The target was a DUF2383 domain-containing protein from Flavobacteriaceae.

Target sequence: MANNLIDELNKILTNTLNYQEALSSLAESVSHEPTKDKLVEFARVAEKESKTLMQVISENGGQIESTARQTDQEAISWMPRTSPDPSNMQSVLESLIEAERNKEGAYQKLLSHENISRKMKNALKNHRLEAEANLKHFQSALQAIEKKQD

Starting minibinder sequence: MSEELIEKFEKVLAEADEKGLEFRRKLIKIVAAEGDEEDEDYEEGKKFLEEKGITVEEFIKLFKKYLE

Predicted starting complex, target first:
């Protein structure tokens, strides 16, 4: 398969590892235990997705290159550059919504490649559908908070 | 689509949420594969759907609508 696909998979892998770290860091900062527990759970999902991406890259003859590009990777995080206020649930949800939109868009672009094997396509679709389900959930939670403030 | 089926689907989603994101991932794998993949995660999710009286085909269709 073309090197361009492997390069894009490695970019998504780096984004996923950065997102895992951002979620873990946010979880440490949040004091509300149910929210903290949920953020830890999301970080674990990101970890599993990174392992799947590593397997996909290896099975398709690619090299794992996330460490070689860390200095250039500051702009590849799906999480907003400005960290959310961990004491403000609306701020946390807005940041998660933006991150999951970025994730969904990245997988949509990746899935537009020709000549993706069925096994790879199913794995990537699984990750994209996860982002869509998260967006649905976070947007509903944000709407509920906004409704209360009326 | 029948109201009974929609209620079964909503029940499935609620129970999956109680089991956590890891279990939800297993159900989403079924949707991603269009019901056409064999592994341990898929079989666990398929068994759960059968116990709730909803077919894999029905679940895929309803889940895609849910995301719209």
């Amino acid at each position: 398969m073309a090197n361009n696909l492997i390069d894009e998979l490695n970019k998504i892998l780096t984004n996923t590892l950065n997102y895992q770290e951002a979620l873990s860091s946010l979880a440490e900062s949040v004091s509300h235990e149910p929210t903290k527990d949920k953020l830890v759970e999301f970080a674990r999902v990101a970890e599993k997705e990174s392992k799947t991406l590593m397997q996909v890259i290896s099975e398709n003859g690619g090299q794992i290159e996330s460490t070689a590009r860390q200095t250039d990777q500051e702009a590849i995080s799906w999480m907003p550059r400005t960290s959310p206020d961990p004491s403000n649930m609306q701020s946390v949800l807005e940041s998660l919504i933006e991150a999951e939109r970025n994730k969904e868009g990245a997988y949509q672009k990746l899935l537009s490649h020709e000549n993706i094997s069925r096994k790879m396509k199913n794995a990537l679709k699984n990750h994209r559908l996860e982002a869509e389900a998260n967006l649905k959930h976070f947007q509903s939670a944000l709407q509920a908070i906004e409704k209360k403030q009326d | 689509m029948s109201e009974e089926l929609i209620e079964k689907f909503e029940k499935v989603l609620a129970e999956a949420d109680e089991k956590g994101l890891e279990f939800r991932r297993k159900l989403i794998k079924i949707v991603a594969a269009e019901g056409d993949e064999e592994d341990e995660d898929y079989e666990e999710g398929k068994k759960f759907l059968e116990e709730k009286g909803i077919t894999v085909e029905e679940f895929i269709k309803l889940f895609k609508k849910y995301l719209e």

All structures and outcomes described here were predicted computationally, and no binding was measured.

## Round 1: Position 25

The first substitution was R25->Y, in the binder's second helix, where arginine lay against target V45 and E130 and near the positive charge of target K48. The change was predicted to boost binding, and the variant became the template. Tyrosine packed against target K48, N126, H127 and E130 and hydrogen-bonded to N126 and H127. It probably relieved charge repulsion while supplying a ring suited to this polar patch.

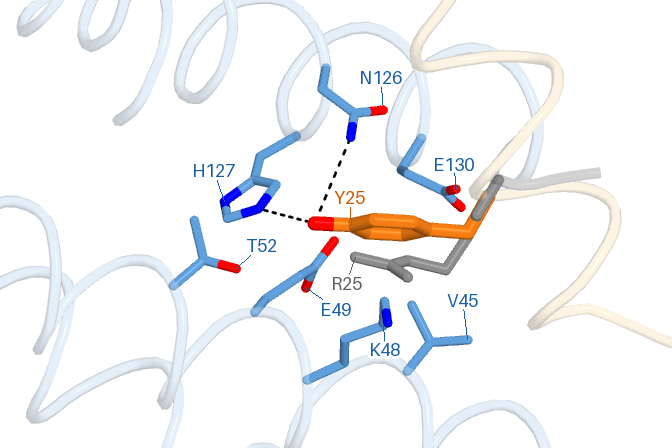
R25->Y near target K48, N126, H127 and E130, with the old side chain gray, the new one orange and target residues blue. These views use one predicted model apiece and draw its polar contacts as dashes; the text counts only contacts that most of the models share.

## Round 2: Positions 21 and 28

L21->V and I28->L both altered helix 2. Leucine had contacted target K38, E41 and F42, and isoleucine target L129 and E130. Together the substitutions were expected to hurt considerably and were dropped. V21 traded K38 for V45, L28 kept the same partners, and Y25 lost its packing against target E130. Altered branching may have disturbed the fit at either position.

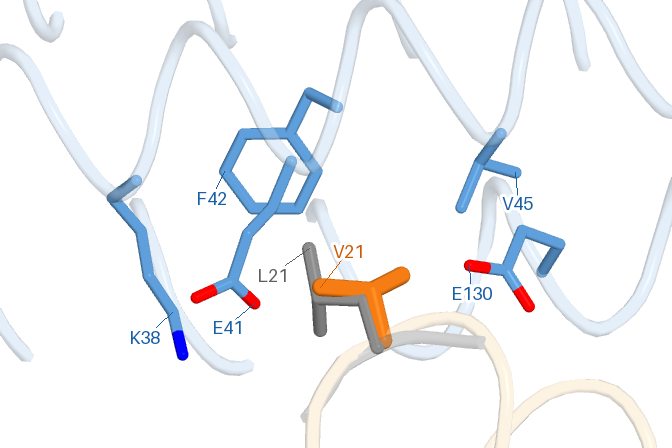
L21->V beside target K38, E41, F42 and V45.

## Round 3: Position 67

L67->F enlarged a residue in binder helix 4 that rested on target E132 and A133. It was expected to help and was carried forward. Phenylalanine kept both contacts and reached target K136, suggesting that a broad ring covered this surface better.

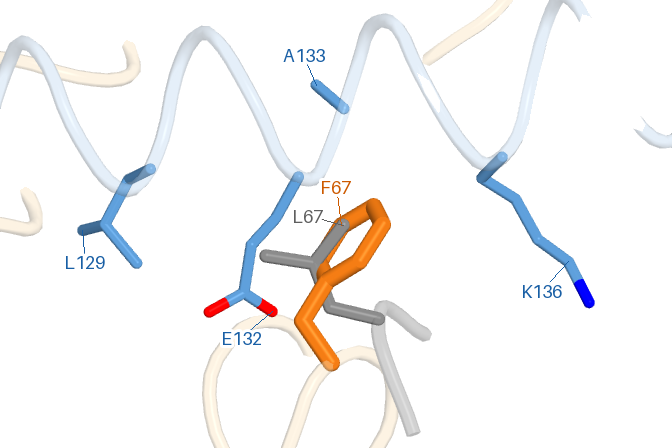
L67->F beside target E132, A133 and K136.

## Round 4: Positions 29 and 67

K29->R replaced a helix 2 lysine that packed and made a backbone hydrogen bond at target N126, while F67->L removed the ring lying on target E132, A133 and K136. The pair was predicted to diminish binding, so the template stood. R29 only grazed N126, and L67 fell short of K136. Losing the ring probably contributed, given round 3.

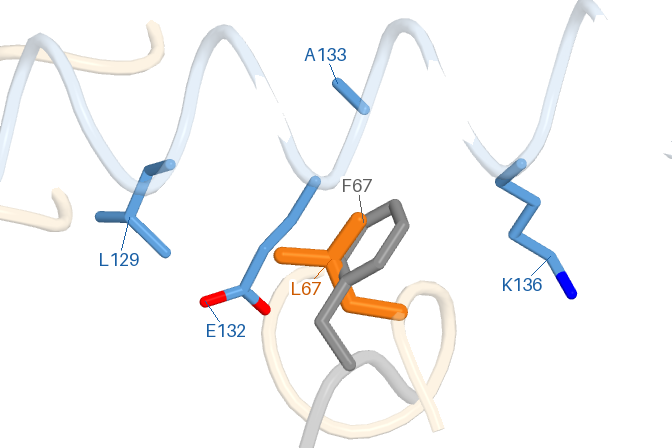
F67->L beside target E132, A133 and K136.

## Round 5: Positions 20 and 21

G20->P changed a loop glycine that brushed target E41, and L21->F changed the leucine against target K38, E41 and F42. Predicted binding diminished sharply, and neither was kept. P20 had no persistent contact, while F21 shifted to target R44 and V45. Either a stiffened loop or a bulky ring could have displaced the start of helix 2.

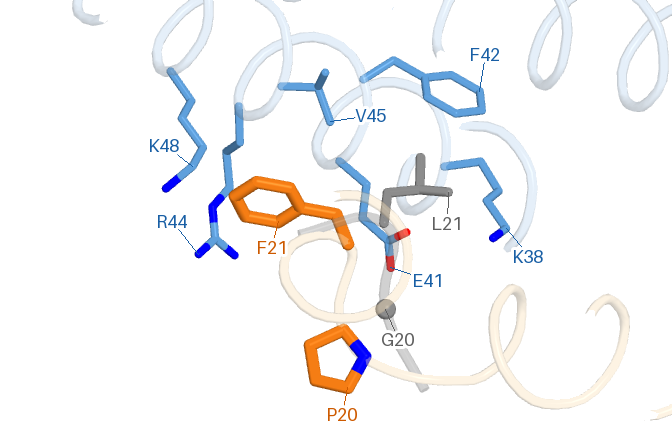
G20->P and L21->F near target K38, E41, F42, R44 and V45.

## Round 6: Position 56

V56->L lengthened a helix 4 residue with no lasting target contact. It was expected to hurt and was discarded. Leucine also stayed clear of the target, so the contacts did not explain the result.

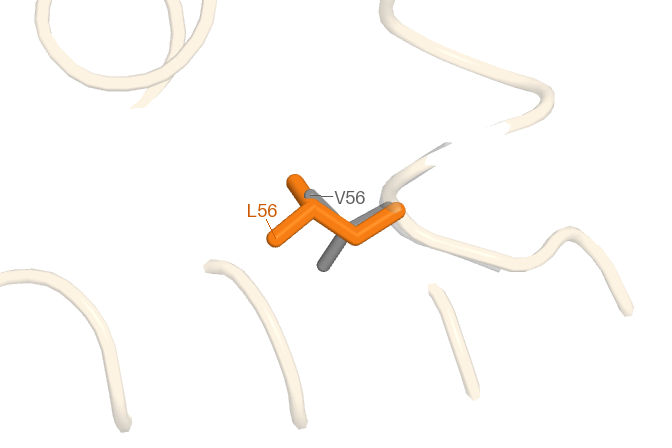
V56->L, with no target residue near enough to draw.

## Round 7: Position 37

E37->D shortened a loop residue that had no stable target contact in the template. The substitution was predicted to diminish binding greatly and was rejected. Aspartate made no steady contact either. K29 lost its backbone hydrogen bond to target N126, but salt bridges appeared elsewhere, leaving the cause unclear.

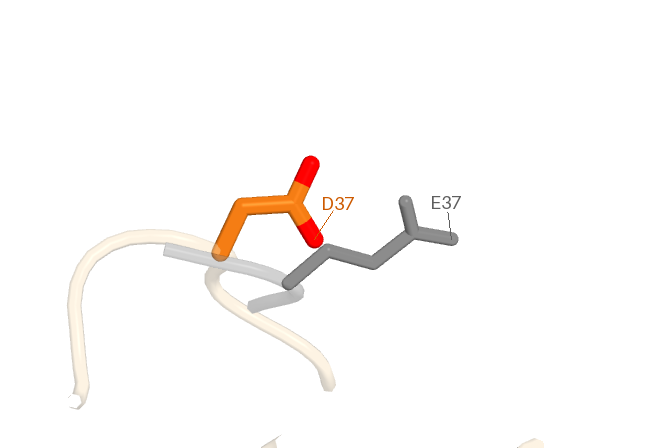
E37->D, with no target residue within drawing range.

## Round 8: Positions 33 and 36

A33->P altered a residue at the end of helix 2 that skimmed target N122, and D36->L a loop residue then lacking a steady partner. The combination was expected to hurt badly and was set aside. The binder could not be placed reliably on the target. Proline may have distorted the helix end, or leucine may have suited the acidic loop poorly.

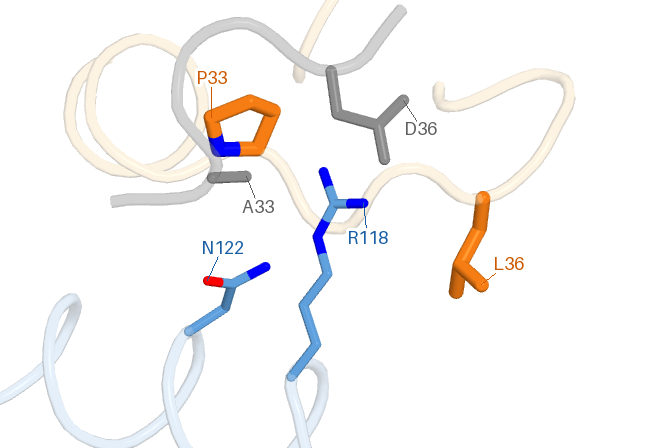
A33->P and D36->L near target R118 and N122, overlaid on the template's pose.

## Round 9: Positions 63 and 66

F63->N and Y66->A removed two helix 4 rings, which lay against target L129 and K136, respectively. A large drop in binding was predicted, and the template was retained. No dependable complex emerged. The lost nonpolar surface could have mattered to the interface or the binder's own fold, although the two effects and the two positions were not separated.

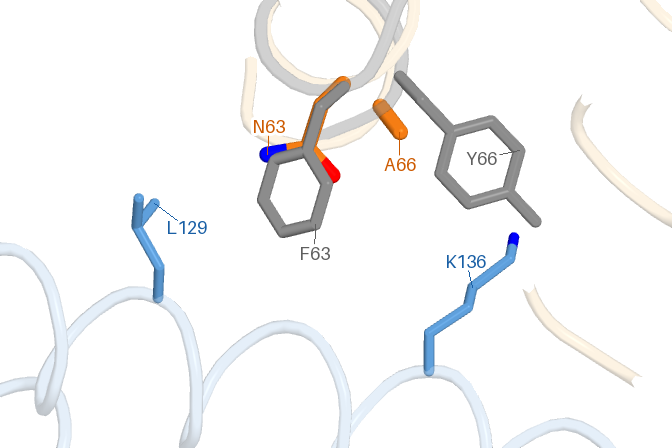
F63->N and Y66->A near target L129 and K136, superimposed on the template's pose.

## Round 10: Position 24

R24->K exchanged a helix 2 arginine that formed a salt bridge with target E130 and a hydrogen bond with target N134. It was expected to hurt severely and was not adopted. Lysine lost both interactions and merely grazed target A133. Positive charge alone seemed insufficient without arginine's reach and multiple hydrogen-bond donors.

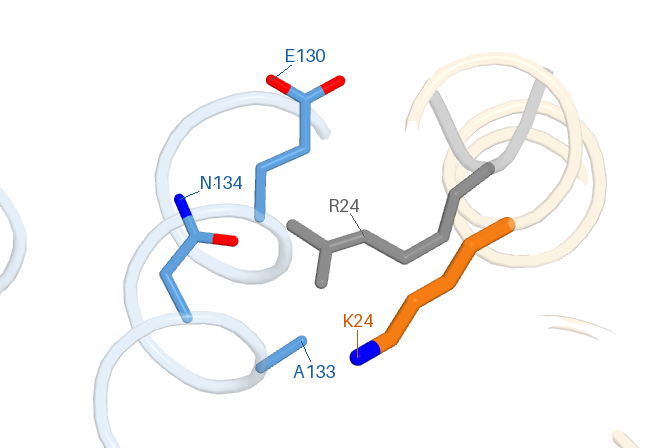
R24->K beside target E130, A133 and N134.

## Round 11: Positions 28 and 67

I28->L was paired with F67->Y. Isoleucine had touched target L129 and E130, and phenylalanine target E132, A133 and K136. The pair was predicted to diminish binding markedly and was dropped. L28 kept its partners, but Y67 lost E132, and Y25 lost hydrogen bonds to target N126 and E130. Leucine at 28 had also featured in round 2, making it a suspect, though the added hydroxyl could have been responsible.

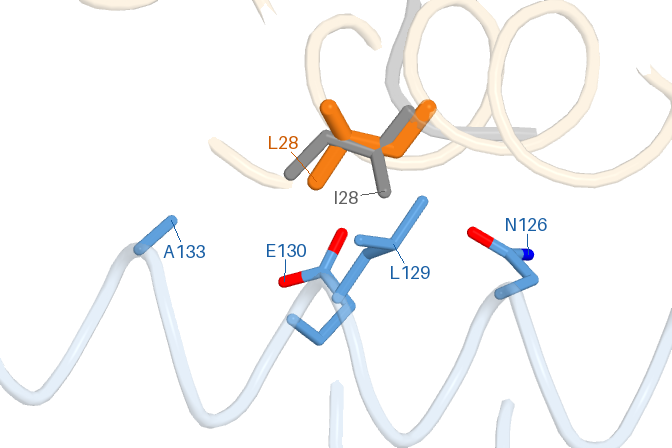
I28->L beside target N126, L129 and E130.

## Round 12: Position 34

E34->W replaced a loop glutamate that formed a salt bridge with target K125. This was expected to hurt greatly, and the template stood. The variant had no reliable binding position, plausibly because a bulky neutral ring could not replace the charge pairing.

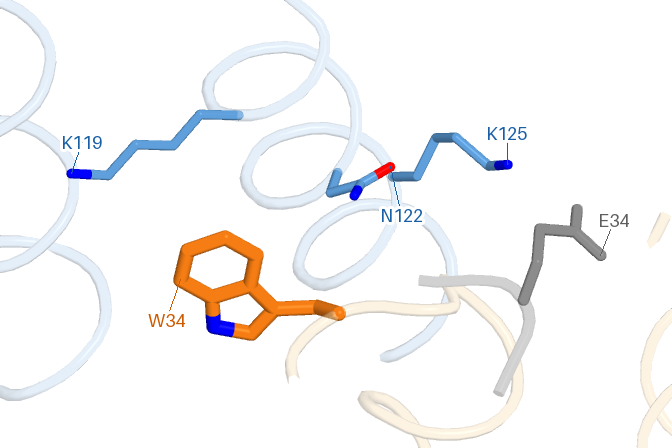
E34->W near target K119, N122 and K125, laid onto the template's pose.

## Round 13: Positions 24 and 63

R24->Y replaced the arginine bonded to target E130 and N134, and F63->W enlarged the ring on target L129. Binding was predicted to diminish steeply, so both were discarded. The new rings both settled against target A133, abandoning the earlier partners. Losing arginine's polar bonds was a likely factor, as in round 10.

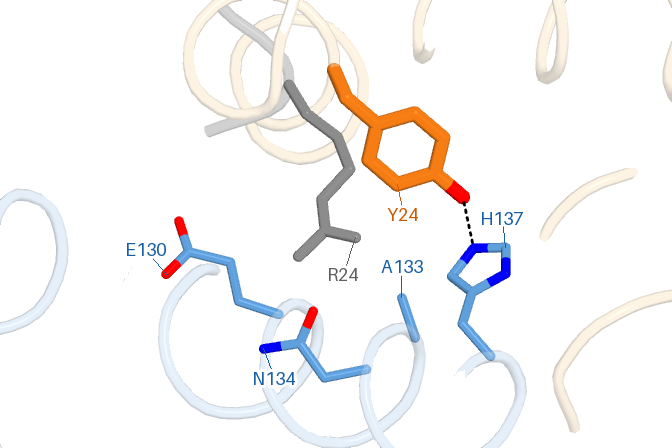
R24->Y near target E130, A133, N134 and H137.

## Round 14: Positions 17 and 33

D17->E lengthened a helix 1 residue whose contact was a backbone hydrogen bond with target K38, and A33->S added a hydroxyl where alanine brushed target N122. The pair was predicted to boost binding and formed the new template. E17 kept its bond and added one to target H137, while S33 still only brushed N122. In the loop, D36 gained a salt bridge with target R118 and E37 a hydrogen bond with N122. Glutamate's reach or a repositioned loop could each have explained the gain.

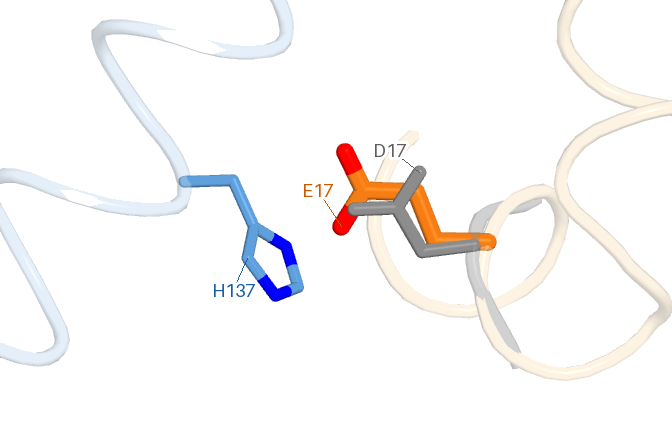
D17->E beside target H137.

## Round 15: Position 24

R24->Y was made alone, replacing an arginine that engaged target E130, A133 and N134. It was expected to hurt substantially and was rejected. Tyrosine kept only A133, and binder E17 and L21 lost their contacts with target K38. Losing the arginine thus appeared to unsettle the neighbouring interface too.

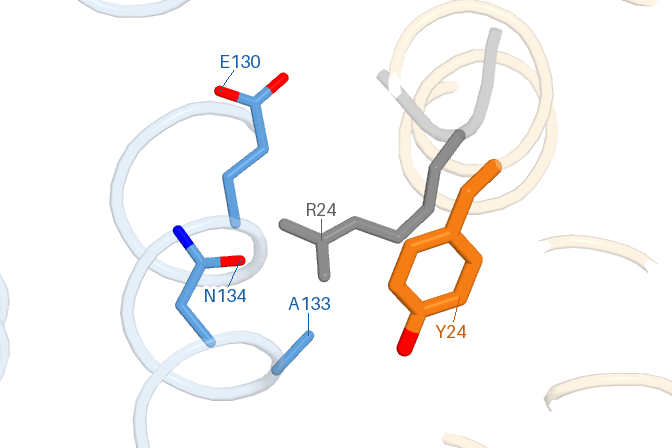
R24->Y beside target E130, A133 and N134.

## Round 16: Position 37

E37->L replaced the loop glutamate that now packed against and hydrogen-bonded to target N122. Predicted binding was essentially unchanged, and the template was kept. Leucine made no lasting contact, suggesting that the N122 interaction was dispensable. Why aspartate had fared so much worse remained unexplained.

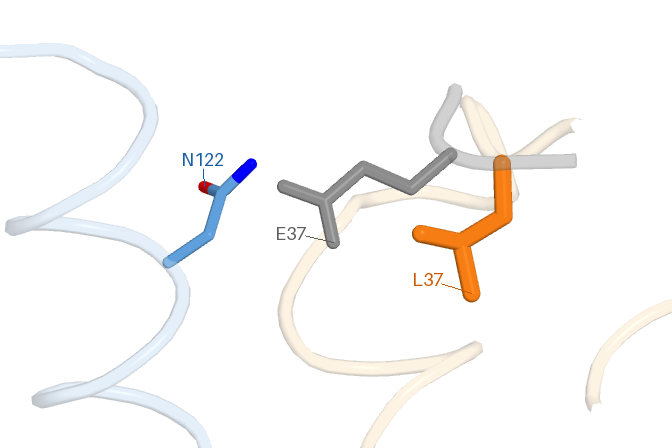
E37->L near target N122.

## Round 17: Position 22

E22->D shortened a helix 2 residue lying against target R44. It was expected to make little difference and was not carried forward. Aspartate only skimmed target V45 and K48, so the R44 contact probably contributed little.

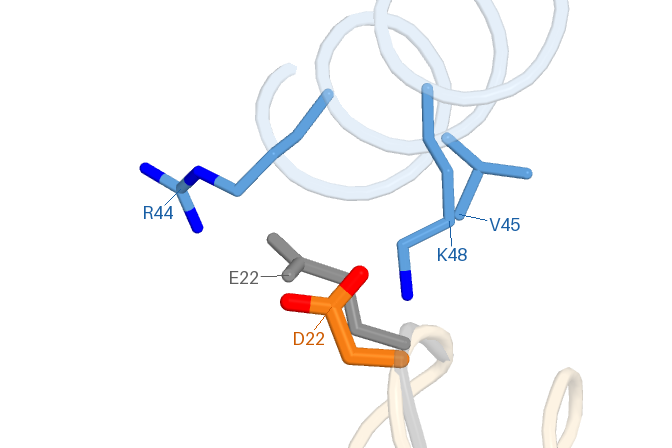
E22->D near target R44, V45 and K48.

## Round 18: Position 24

R24->L put an aliphatic side chain in place of the arginine contacting target E130, A133 and N134. It was predicted to diminish binding drastically and was discarded. No trustworthy pose was obtained, consistent with leucine's inability to form either the salt bridge or the hydrogen bond.

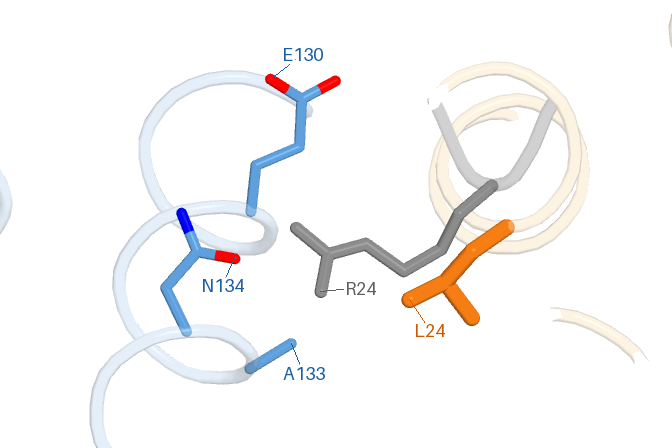
R24->L beside target E130, A133 and N134.

## What the predictions favored

The best design was the round 14 template, carrying D17->E, R25->Y, A33->S and L67->F. It was predicted to bind far better than the starting design, with a confidently modelled interface.

Final sequence: MSEELIEKFEKVLAEAEEKGLEFRYKLIKIVASEGDEEDEDYEEGKKFLEEKGITVEEFIKLFKKYFE

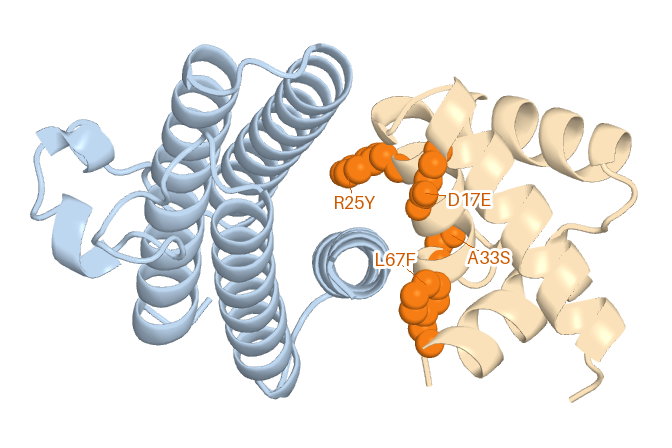
The final complex, with the target pale blue, the binder pale orange and side chains that differ from the start shown as orange spheres.

The predictions favored a binder whose second helix carried arginine at 24, bridging target E130 and N134, and tyrosine at 25, combining packing with hydrogen bonds to target N126 and H127. Flanking these, L21 lay against target K38, E41 and F42, and I28 against target N126, L129 and E130. Both seemed worth preserving, although neither was changed alone.

In helix 4, phenylalanine was preferred to leucine at 67, over target E132, A133 and K136, alongside the rings of F63 and Y66 on target L129 and K136. At the edges, the predictions favored E17 and S33 as a pair, and an acidic loop facing target K125 and R118. Aspartate at 22 and leucine at 37 were tolerated.

The clearest change to avoid was replacing R24, even with lysine. The predictions also disfavored tryptophan at 34, aspartate at 37, leucine at 56, removal of the rings at 63 and 66 together, and the combinations that placed proline at either end of helix 2.